Antibody substitutions at the surface of antitoxin HicB

The antibody Fv studied here covers a mixed surface on the bacterial antitoxin HicB. The patch runs from a group of strands and their adjoining loops onto a helix, where acidic side chains lie among aromatic ones. All structures and binding outcomes below are computed predictions, not measurements.

Target sequence: MIKYKGYIGHFTFDEKTNLFQGRVANTHDLITFQGKSVKETQQAFQDAIDEHLDWCKKYGKELQKPFSTGY

Starting antibody: VH: EVQLVESGGGLVQPGGSLKLSCAASGFFFFTFEMNWVRQAPGKGLEWVARIGDLVNGSDTYYADSVKDRFTISRDDSKNTAYLQMNNLKTEDTAVYYCARKGYSVGLGLYYWGQGTLVTVSS VL: QTVVTQEPSLTVSPGGTVTLTCGSSTGAITDGHEVNWVQQKPGQAPRGLIGSTSRSTSGTPARFSGSLLGGKAALTLSGVQPEDEAEYYCLLHGSDSAVFGGGTKLTVL

This is the structural model for those sequences.
Amino acid sequence: MIKYKGYIGHFTFDEKTNLFQGRVANTHDLITFQGKSVKETQQAFQDAIDEHLDWCKKYGKELQKPFSTGY
Amino acid sequence: EVQLVESGGGLVQPGGSLKLSCAASGFFFFTFEMNWVRQAPGKGLEWVARIGDLVNGSDTYYADSVKDRFTISRDDSKNTAYLQMNNLKTEDTAVYYCARKGYSVGLGLYYWGQGTLVTVSS
Amino acid sequence: QTVVTQEPSLTVSPGGTVTLTCGSSTGAITDGHEVNWVQQKPGQAPRGLIGSTSRSTSGTPARFSGSLLGGKAALTLSGVQPEDEAEYYCLLHGSDSAVFGGGTKLTVL
Repeated sequence: MIKYKGYIGHFTFDEKTNLFQGRVANTHDLITFQGKSVKETQQAFQDAIDEHLDWCKKYGKELQKPFSTGY
Repeated sequence: EVQLVESGGGLVQPGGSLKLSCAASGFFFFTFEMNWVRQAPGKGLEWVARIGDLVNGSDTYYADSVKDRFTISRDDSKNTAYLQMNNLKTEDTAVYYCARKGYSVGLGLYYWGQGTLVTVSS
Repeated sequence: QTVVTQEPSLTVSPGGTVTLTCGSSTGAITDGHEVNWVQQKPGQAPRGLIGSTSRSTSGTPARFSGSLLGGKAALTLSGVQPEDEAEYYCLLHGSDSAVFGGGTKLTVL
């Protein structure tokens, strides 16, 4: 479990692709990210969140605040 | 910062060839499919070709207008996509863009380069 | 030969709401289709917008939203601003291809 700017990401290693496969847990939009290593996957998570925020800023979409997960 | 920089455009005679490059930076290139889109002067956008990400086999797809003349490829060690254009016709004259999808599913072609001009003229 | 059809031009007042549509010659566009929207301002490279038919629309309103409307993909612009004046293209994905619509020129007056 990784955190960035209030967003929570989960990733697991997928043997079929030999990649870490990640998903943002606390957004309504489906956001995914991938990496060859834990470090790359953490950076891809941050990049995905920064892109999401940039999109919301540019197009006037009200930011969906990160919601609490049931955990 | 995501950047896509196209190069290799220029003036060529009908029947000639060009190879375009799309240099990518600011993201992990190998996990993204890449697209080429063109725009003839004063016209709309036309999708040209797509190459899948490396992990999922790098499958290639082409518009009917360019099939058998154009070949899309990628070199993930150089973070670069290519478009080999053979047997060029005057109707291939356009600005050629490369584009990448966003991380959010459904964002579509979110990032675009500035384009490279190809002019096919006698 | 799939043809994707958009309104050639639309006009909207600042602050108004306008809906652009994207239809396919091969039949109704459903939630099983992937449709992307692209904005291009005069003299600029295109930019991506909202990328899907909004199968998972967020819970809060946005100035730009995607939907399905009567068998067409739709892009709705609310609270339109002068900087929204641009050409808007939809891109319909098929199994082996993708097709852009002819584009809609949006004028803000």

Antibody residues carry H: for the heavy chain or L: for the light chain, and residues without a prefix belong to HicB. Numbering is sequential along each chain and follows no antibody scheme. Each variant is made from, and compared with, the parent sequence, meaning the best design so far.

H:V55, in CDR-H2, rests against T17 and L19. Is H:V55->Y expected to enhance or reduce affinity?

Prediction: Expected to reduce it greatly. The model cannot place this variant on HicB with confidence. A plausible explanation is that the site has too little room for a tyrosine ring.

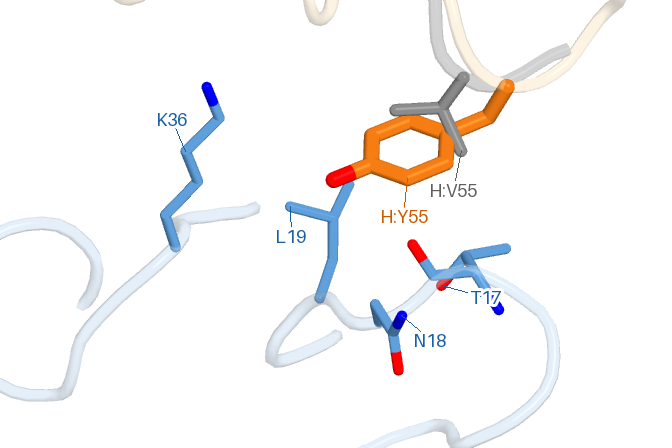
H:V55->Y is overlaid on the parent's pose near T17, L19 and K36, with the old side chain gray, the new one orange and target residues blue. Here and below, any dashes link polar atoms that lie close in one sampled model; the discussion ignores those that don't recur across predictions.

H:Y110, in CDR-H3, lies against E51 and W55 on the helix and hydrogen-bonds to D54. Does H:Y110->V hurt or help binding?

Prediction: It hurts. Valine still touches W55 but loses E51 and D54, probably because it has neither the reach of the ring nor a polar tip.

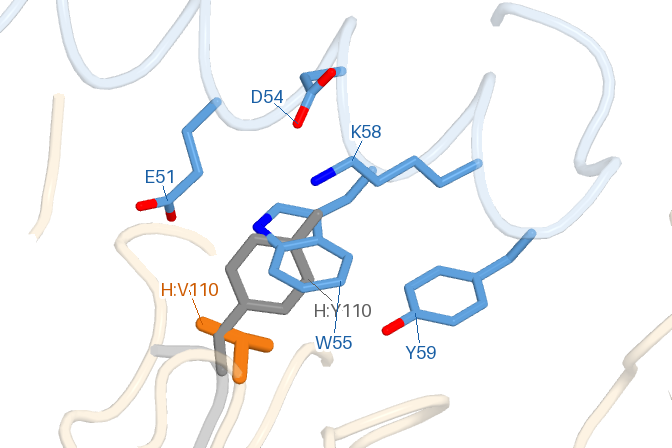
H:Y110->V is shown with E51, D54 and W55.

H:Y103, also in CDR-H3, nestles among F33, D47, A48 and E51, and its backbone hydrogen-bonds to E51. What does H:Y103->I do to affinity?

Prediction: It reduces it sharply. No reliable complex emerges. Tyrosine spans a strand and the helix, and a shorter, branched side chain probably cannot fill the same space.

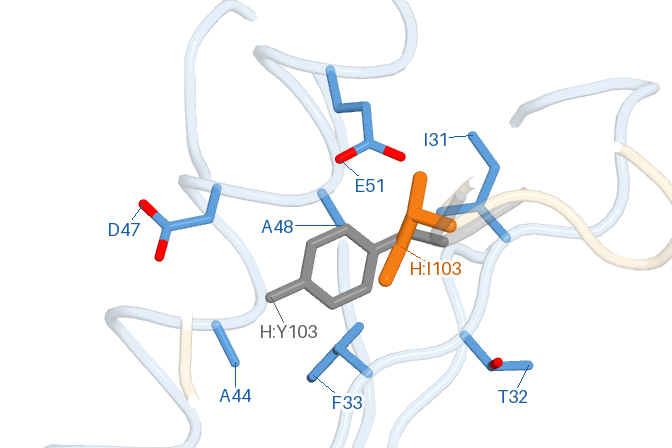
H:Y103->I is shown among F33, D47, A48 and E51.

H:V105, in CDR-H3, touches the target loop residue L30, and their backbones share a hydrogen bond. How does H:V105->R change binding?

Prediction: It erodes binding severely. The antibody's placement becomes uncertain. Backbone pairing needs a close approach, which a long, charged side chain may disturb.

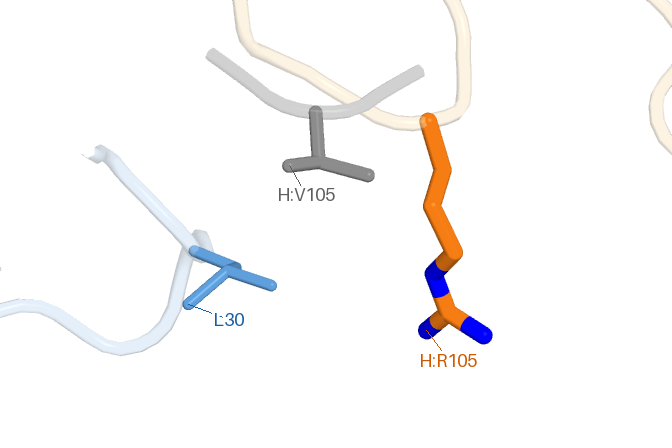
H:V105->R is overlaid on the parent's pose beside L30.

H:V105->F replaces the same valine against L30 with an aromatic residue. Does binding drop, climb or hold steady?

Prediction: It drops steeply. Again there is no dependable binding geometry. Since phenylalanine is also nonpolar, size or shape seems to matter here, beyond hydrophobicity alone.

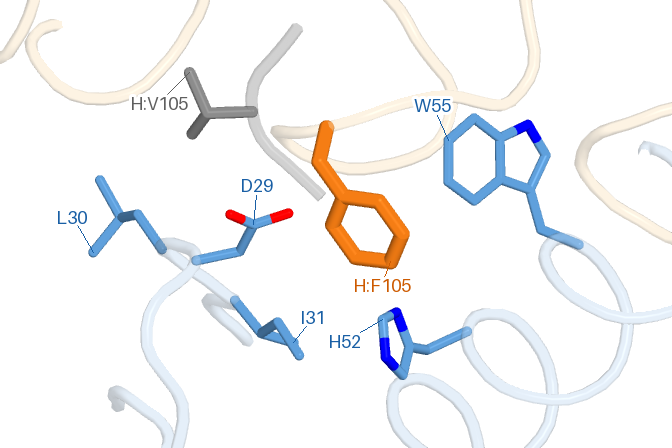
H:V105->F is shown with L30, I31, H52 and W55.

H:Y110->R puts a positive charge where tyrosine meets E51, D54 and W55. Is it expected to enhance or reduce affinity?

Prediction: Expected to reduce it. The model gives no trustworthy arrangement, despite two nearby acids that could attract arginine. A flexible charged chain may be a poor replacement for the ring's packing.

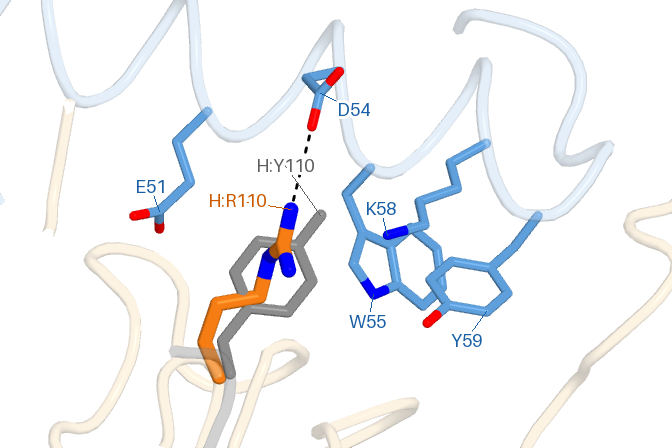
H:Y110->R is shown near E51, D54, W55 and K58.

H:Y110->H offers a smaller, more polar ring to the same three target residues. Does it hurt or help binding?

Prediction: It hurts badly. The complex is too uncertain to read contacts from. Together, the valine, arginine and histidine variants suggest that this site suits tyrosine's combination of length and broad aromatic surface.

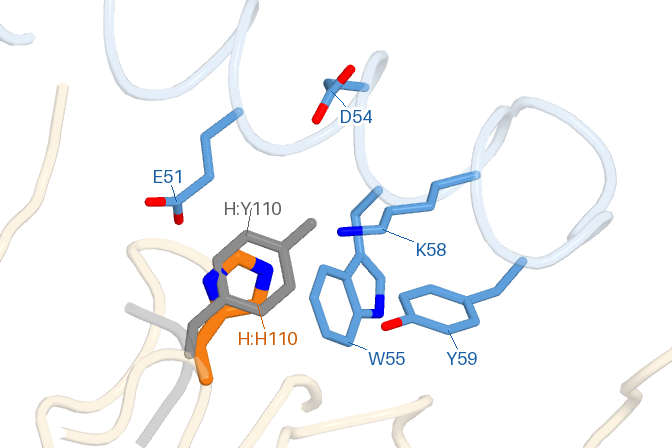
H:Y110->H is shown near E51, D54, W55 and Y59.

H:V105->D places a short acid where valine touches L30. What does it do to affinity?

Prediction: It lowers it greatly. No convincing complex forms in the model. Aspartate is close to valine in size, so the likely cost is stripping water from a charge beside leucine, perhaps with repulsion from D29.

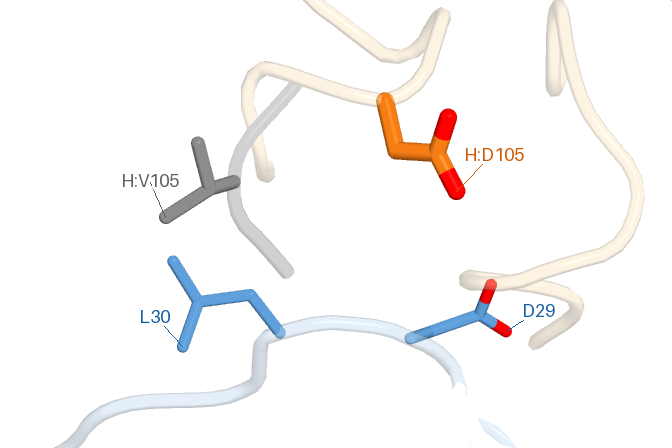
H:V105->D is overlaid on the parent's pose beside D29 and L30.

H:L107, in CDR-H3, leans on W55. How does H:L107->F change binding?

Prediction: It erodes binding. Phenylalanine still meets W55 but gains no partner, and L:A62 loses contact with K61. The larger ring may shift the fit without offering anything in return.

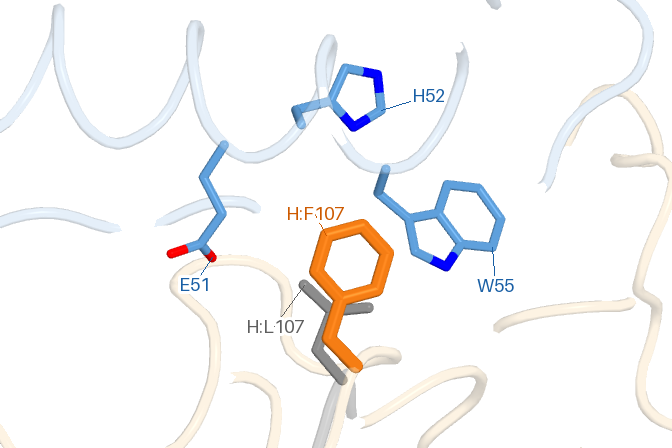
H:L107->F is shown with E51, H52 and W55.

H:L107->Q exchanges that leucine against W55 for a side chain ending in an amide. Does binding drop, climb or hold steady?

Prediction: It climbs, and this variant becomes the parent sequence. Glutamine keeps the W55 contact while also touching and hydrogen-bonding to E51. It probably suits this boundary between aromatic and acidic residues because it pairs a nonpolar stem with a hydrogen-bond donor. Elsewhere, Y59 gains packing from H:Y110 and L:R47 and a hydrogen bond from the latter. The hydrogen bonds from H:Y110 to D54 and from H:Y111 to E51 disappear, so neither seems essential.

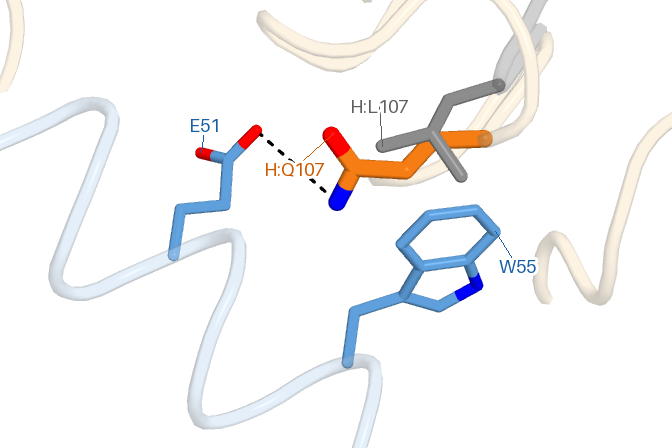
H:L107->Q is shown with E51 and W55.

H:G106, in CDR-H3, only grazes W55. Is H:G106->F expected to enhance or reduce affinity?

Prediction: Expected to reduce it drastically. The variant cannot be positioned reliably. Glycine may permit a loop shape or a close approach that a bulky residue prevents, so sparse contact need not mean spare room.

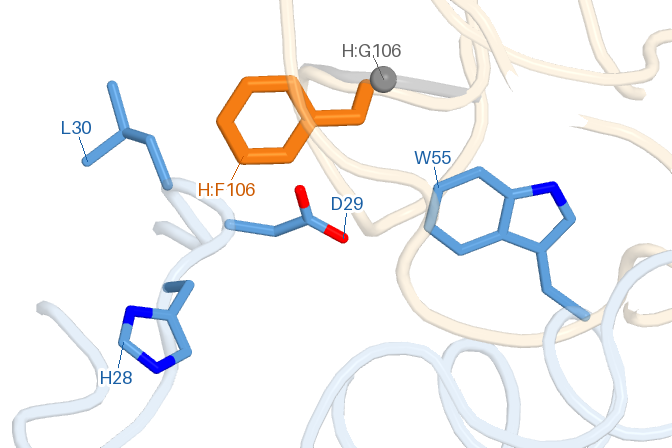
H:G106->F is overlaid on the parent's pose near H28, D29, L30 and W55.

H:T31, in CDR-H1, sits against the strand residue Q34. Does H:T31->A hurt or help binding?

Prediction: It hurts greatly. The model finds no secure placement. Threonine may help seat the loop on the strand, although its modest contact does not explain so large a loss.

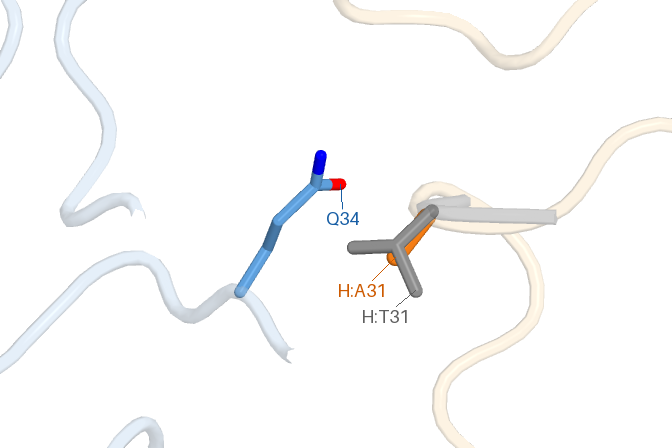
H:T31->A is overlaid on the parent's pose beside Q34.

H:V55->A trims the valine that touches T17 and L19 to a methyl group. What does it do to affinity?

Prediction: It raises it, and the substitution joins H:L107->Q in the parent sequence. Alanine keeps T17 but gives up L19, and H:Y110 loses its contact with Y59. These losses do not explain the gain. Given the tyrosine result, a small residue may let CDR-H2 settle more comfortably.

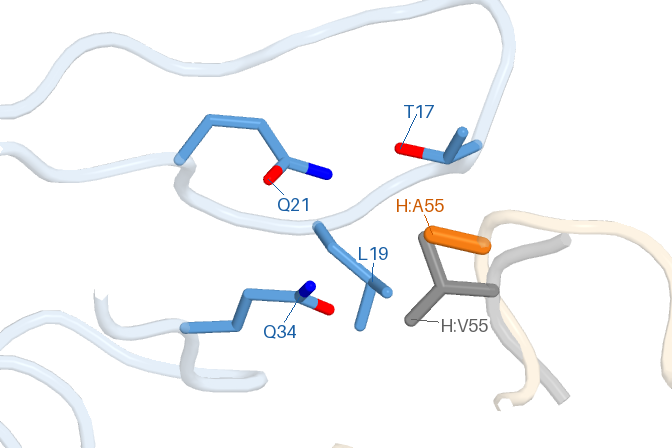
H:V55->A is shown with T17, L19, Q21 and Q34.

L:S56, in CDR-L2, hydrogen-bonds to the loop residue E62. How does L:S56->N change binding?

Prediction: It leaves binding about as is, so the parent keeps serine. Asparagine preserves the hydrogen bond and adds packing against E62, while L:R47 no longer sits close to the like charge of K58. Either small polar residue appears adequate here.

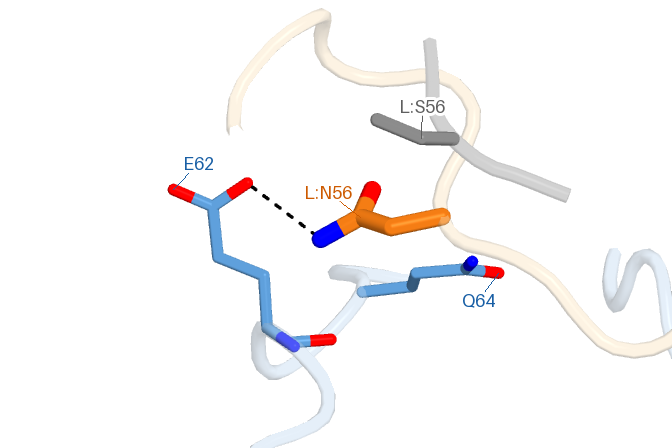
L:S56->N is shown with E62 and Q64.

H:Q107 in the parent contacts E51 and W55 and hydrogen-bonds to E51. With H:Q107->F, does binding drop, climb or hold steady?

Prediction: It drops. The ring touches E51, H52 and W55 but cannot supply the hydrogen bond, and a backbone hydrogen bond between L:F64 and Y59 is also lost. A polar partner for E51 seems to be worth more than wider packing.

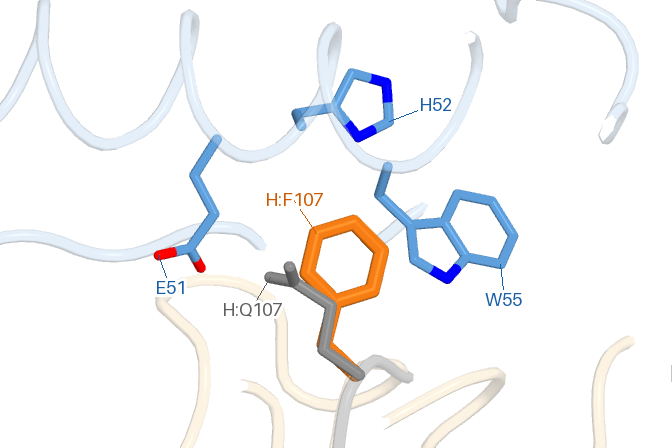
H:Q107->F is shown with E51, H52 and W55.

H:S104, in CDR-H3, lightly brushes L30, I31, H52 and W55. Is H:S104->K expected to enhance or reduce affinity?

Prediction: Expected to reduce it severely. The model yields no credible bound arrangement. Serine lies where loop, strand and helix meet, a space probably too confined for lysine's length and charge.

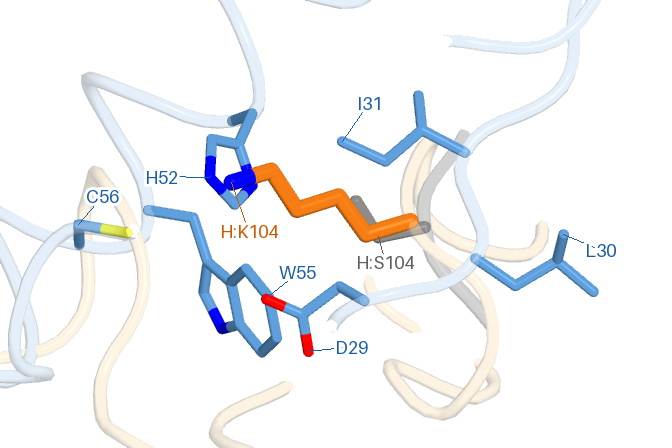
H:S104->K is overlaid on the parent's pose among L30, I31, H52 and W55.

H:F30, in CDR-H1, lies across L19, G35 and K36. Does adding a hydroxyl with H:F30->Y hurt or help binding?

Prediction: It helps, and the substitution is kept. Tyrosine retains the ring's contacts and adds hydrogen bonds to E40 and the backbone of K36. The backbone of H:T31 also gains a hydrogen bond to Q34, and that of H:Y103 pairs with the backbone of T32, although the L:F64 backbone bond to Y59 is lost. The likely benefit is new polar bonding with the existing packing intact.

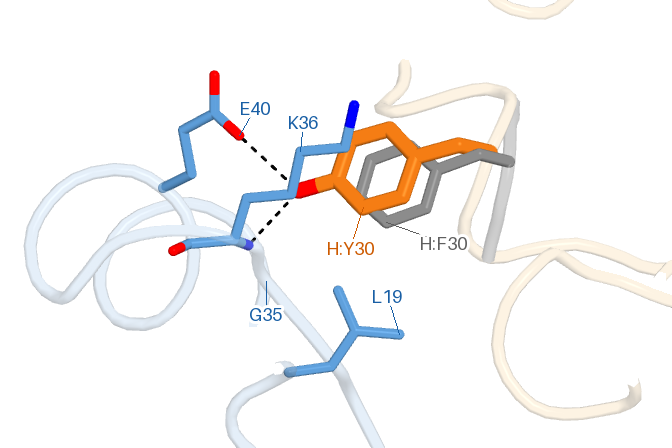
H:F30->Y is shown with L19, G35, K36 and E40.

The best design overall is H:F30->Y/H:V55->A/H:L107->Q. It is predicted to bind far better than the starting antibody, and its interface is modeled with confidence.

Final antibody: VH: EVQLVESGGGLVQPGGSLKLSCAASGFFFYTFEMNWVRQAPGKGLEWVARIGDLANGSDTYYADSVKDRFTISRDDSKNTAYLQMNNLKTEDTAVYYCARKGYSVGQGLYYWGQGTLVTVSS VL: QTVVTQEPSLTVSPGGTVTLTCGSSTGAITDGHEVNWVQQKPGQAPRGLIGSTSRSTSGTPARFSGSLLGGKAALTLSGVQPEDEAEYYCLLHGSDSAVFGGGTKLTVL

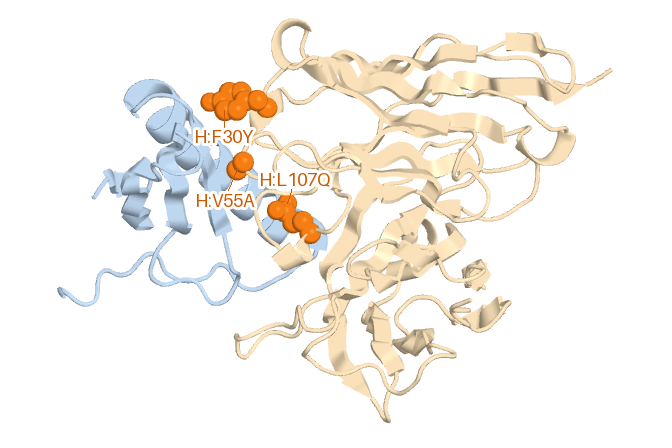
The final complex shows HicB in pale blue and the antibody in pale orange, with the side chains of H:F30->Y/H:V55->A/H:L107->Q as orange spheres.

The predictions favor a binder whose CDR-H3 grips the helix around E51 and W55 while pairing with the target backbone at L30 and T32. That means tyrosine rings at H:Y103 and H:Y110, a compact nonpolar residue at H:V105, and a side chain that both packs and donates a hydrogen bond at H:Q107. Toward the strands, they favor the hydroxyl-bearing ring of H:Y30, threonine at H:T31 and the small H:A55. The modeled interface also includes the H:R100 salt bridge to E51, H:F28 against the helix and light-chain framework contacts with W55 and Y59, though no variant tests these.

The predictions argue against bulky replacements for H:A55, H:S104, H:V105 and H:G106, against phenylalanine in place of H:Q107, and against the charged residues tried at H:S104, H:V105 and H:Y110. They favor neutral hydrogen-bond donors that reach HicB's acidic side chains while preserving the packing already there.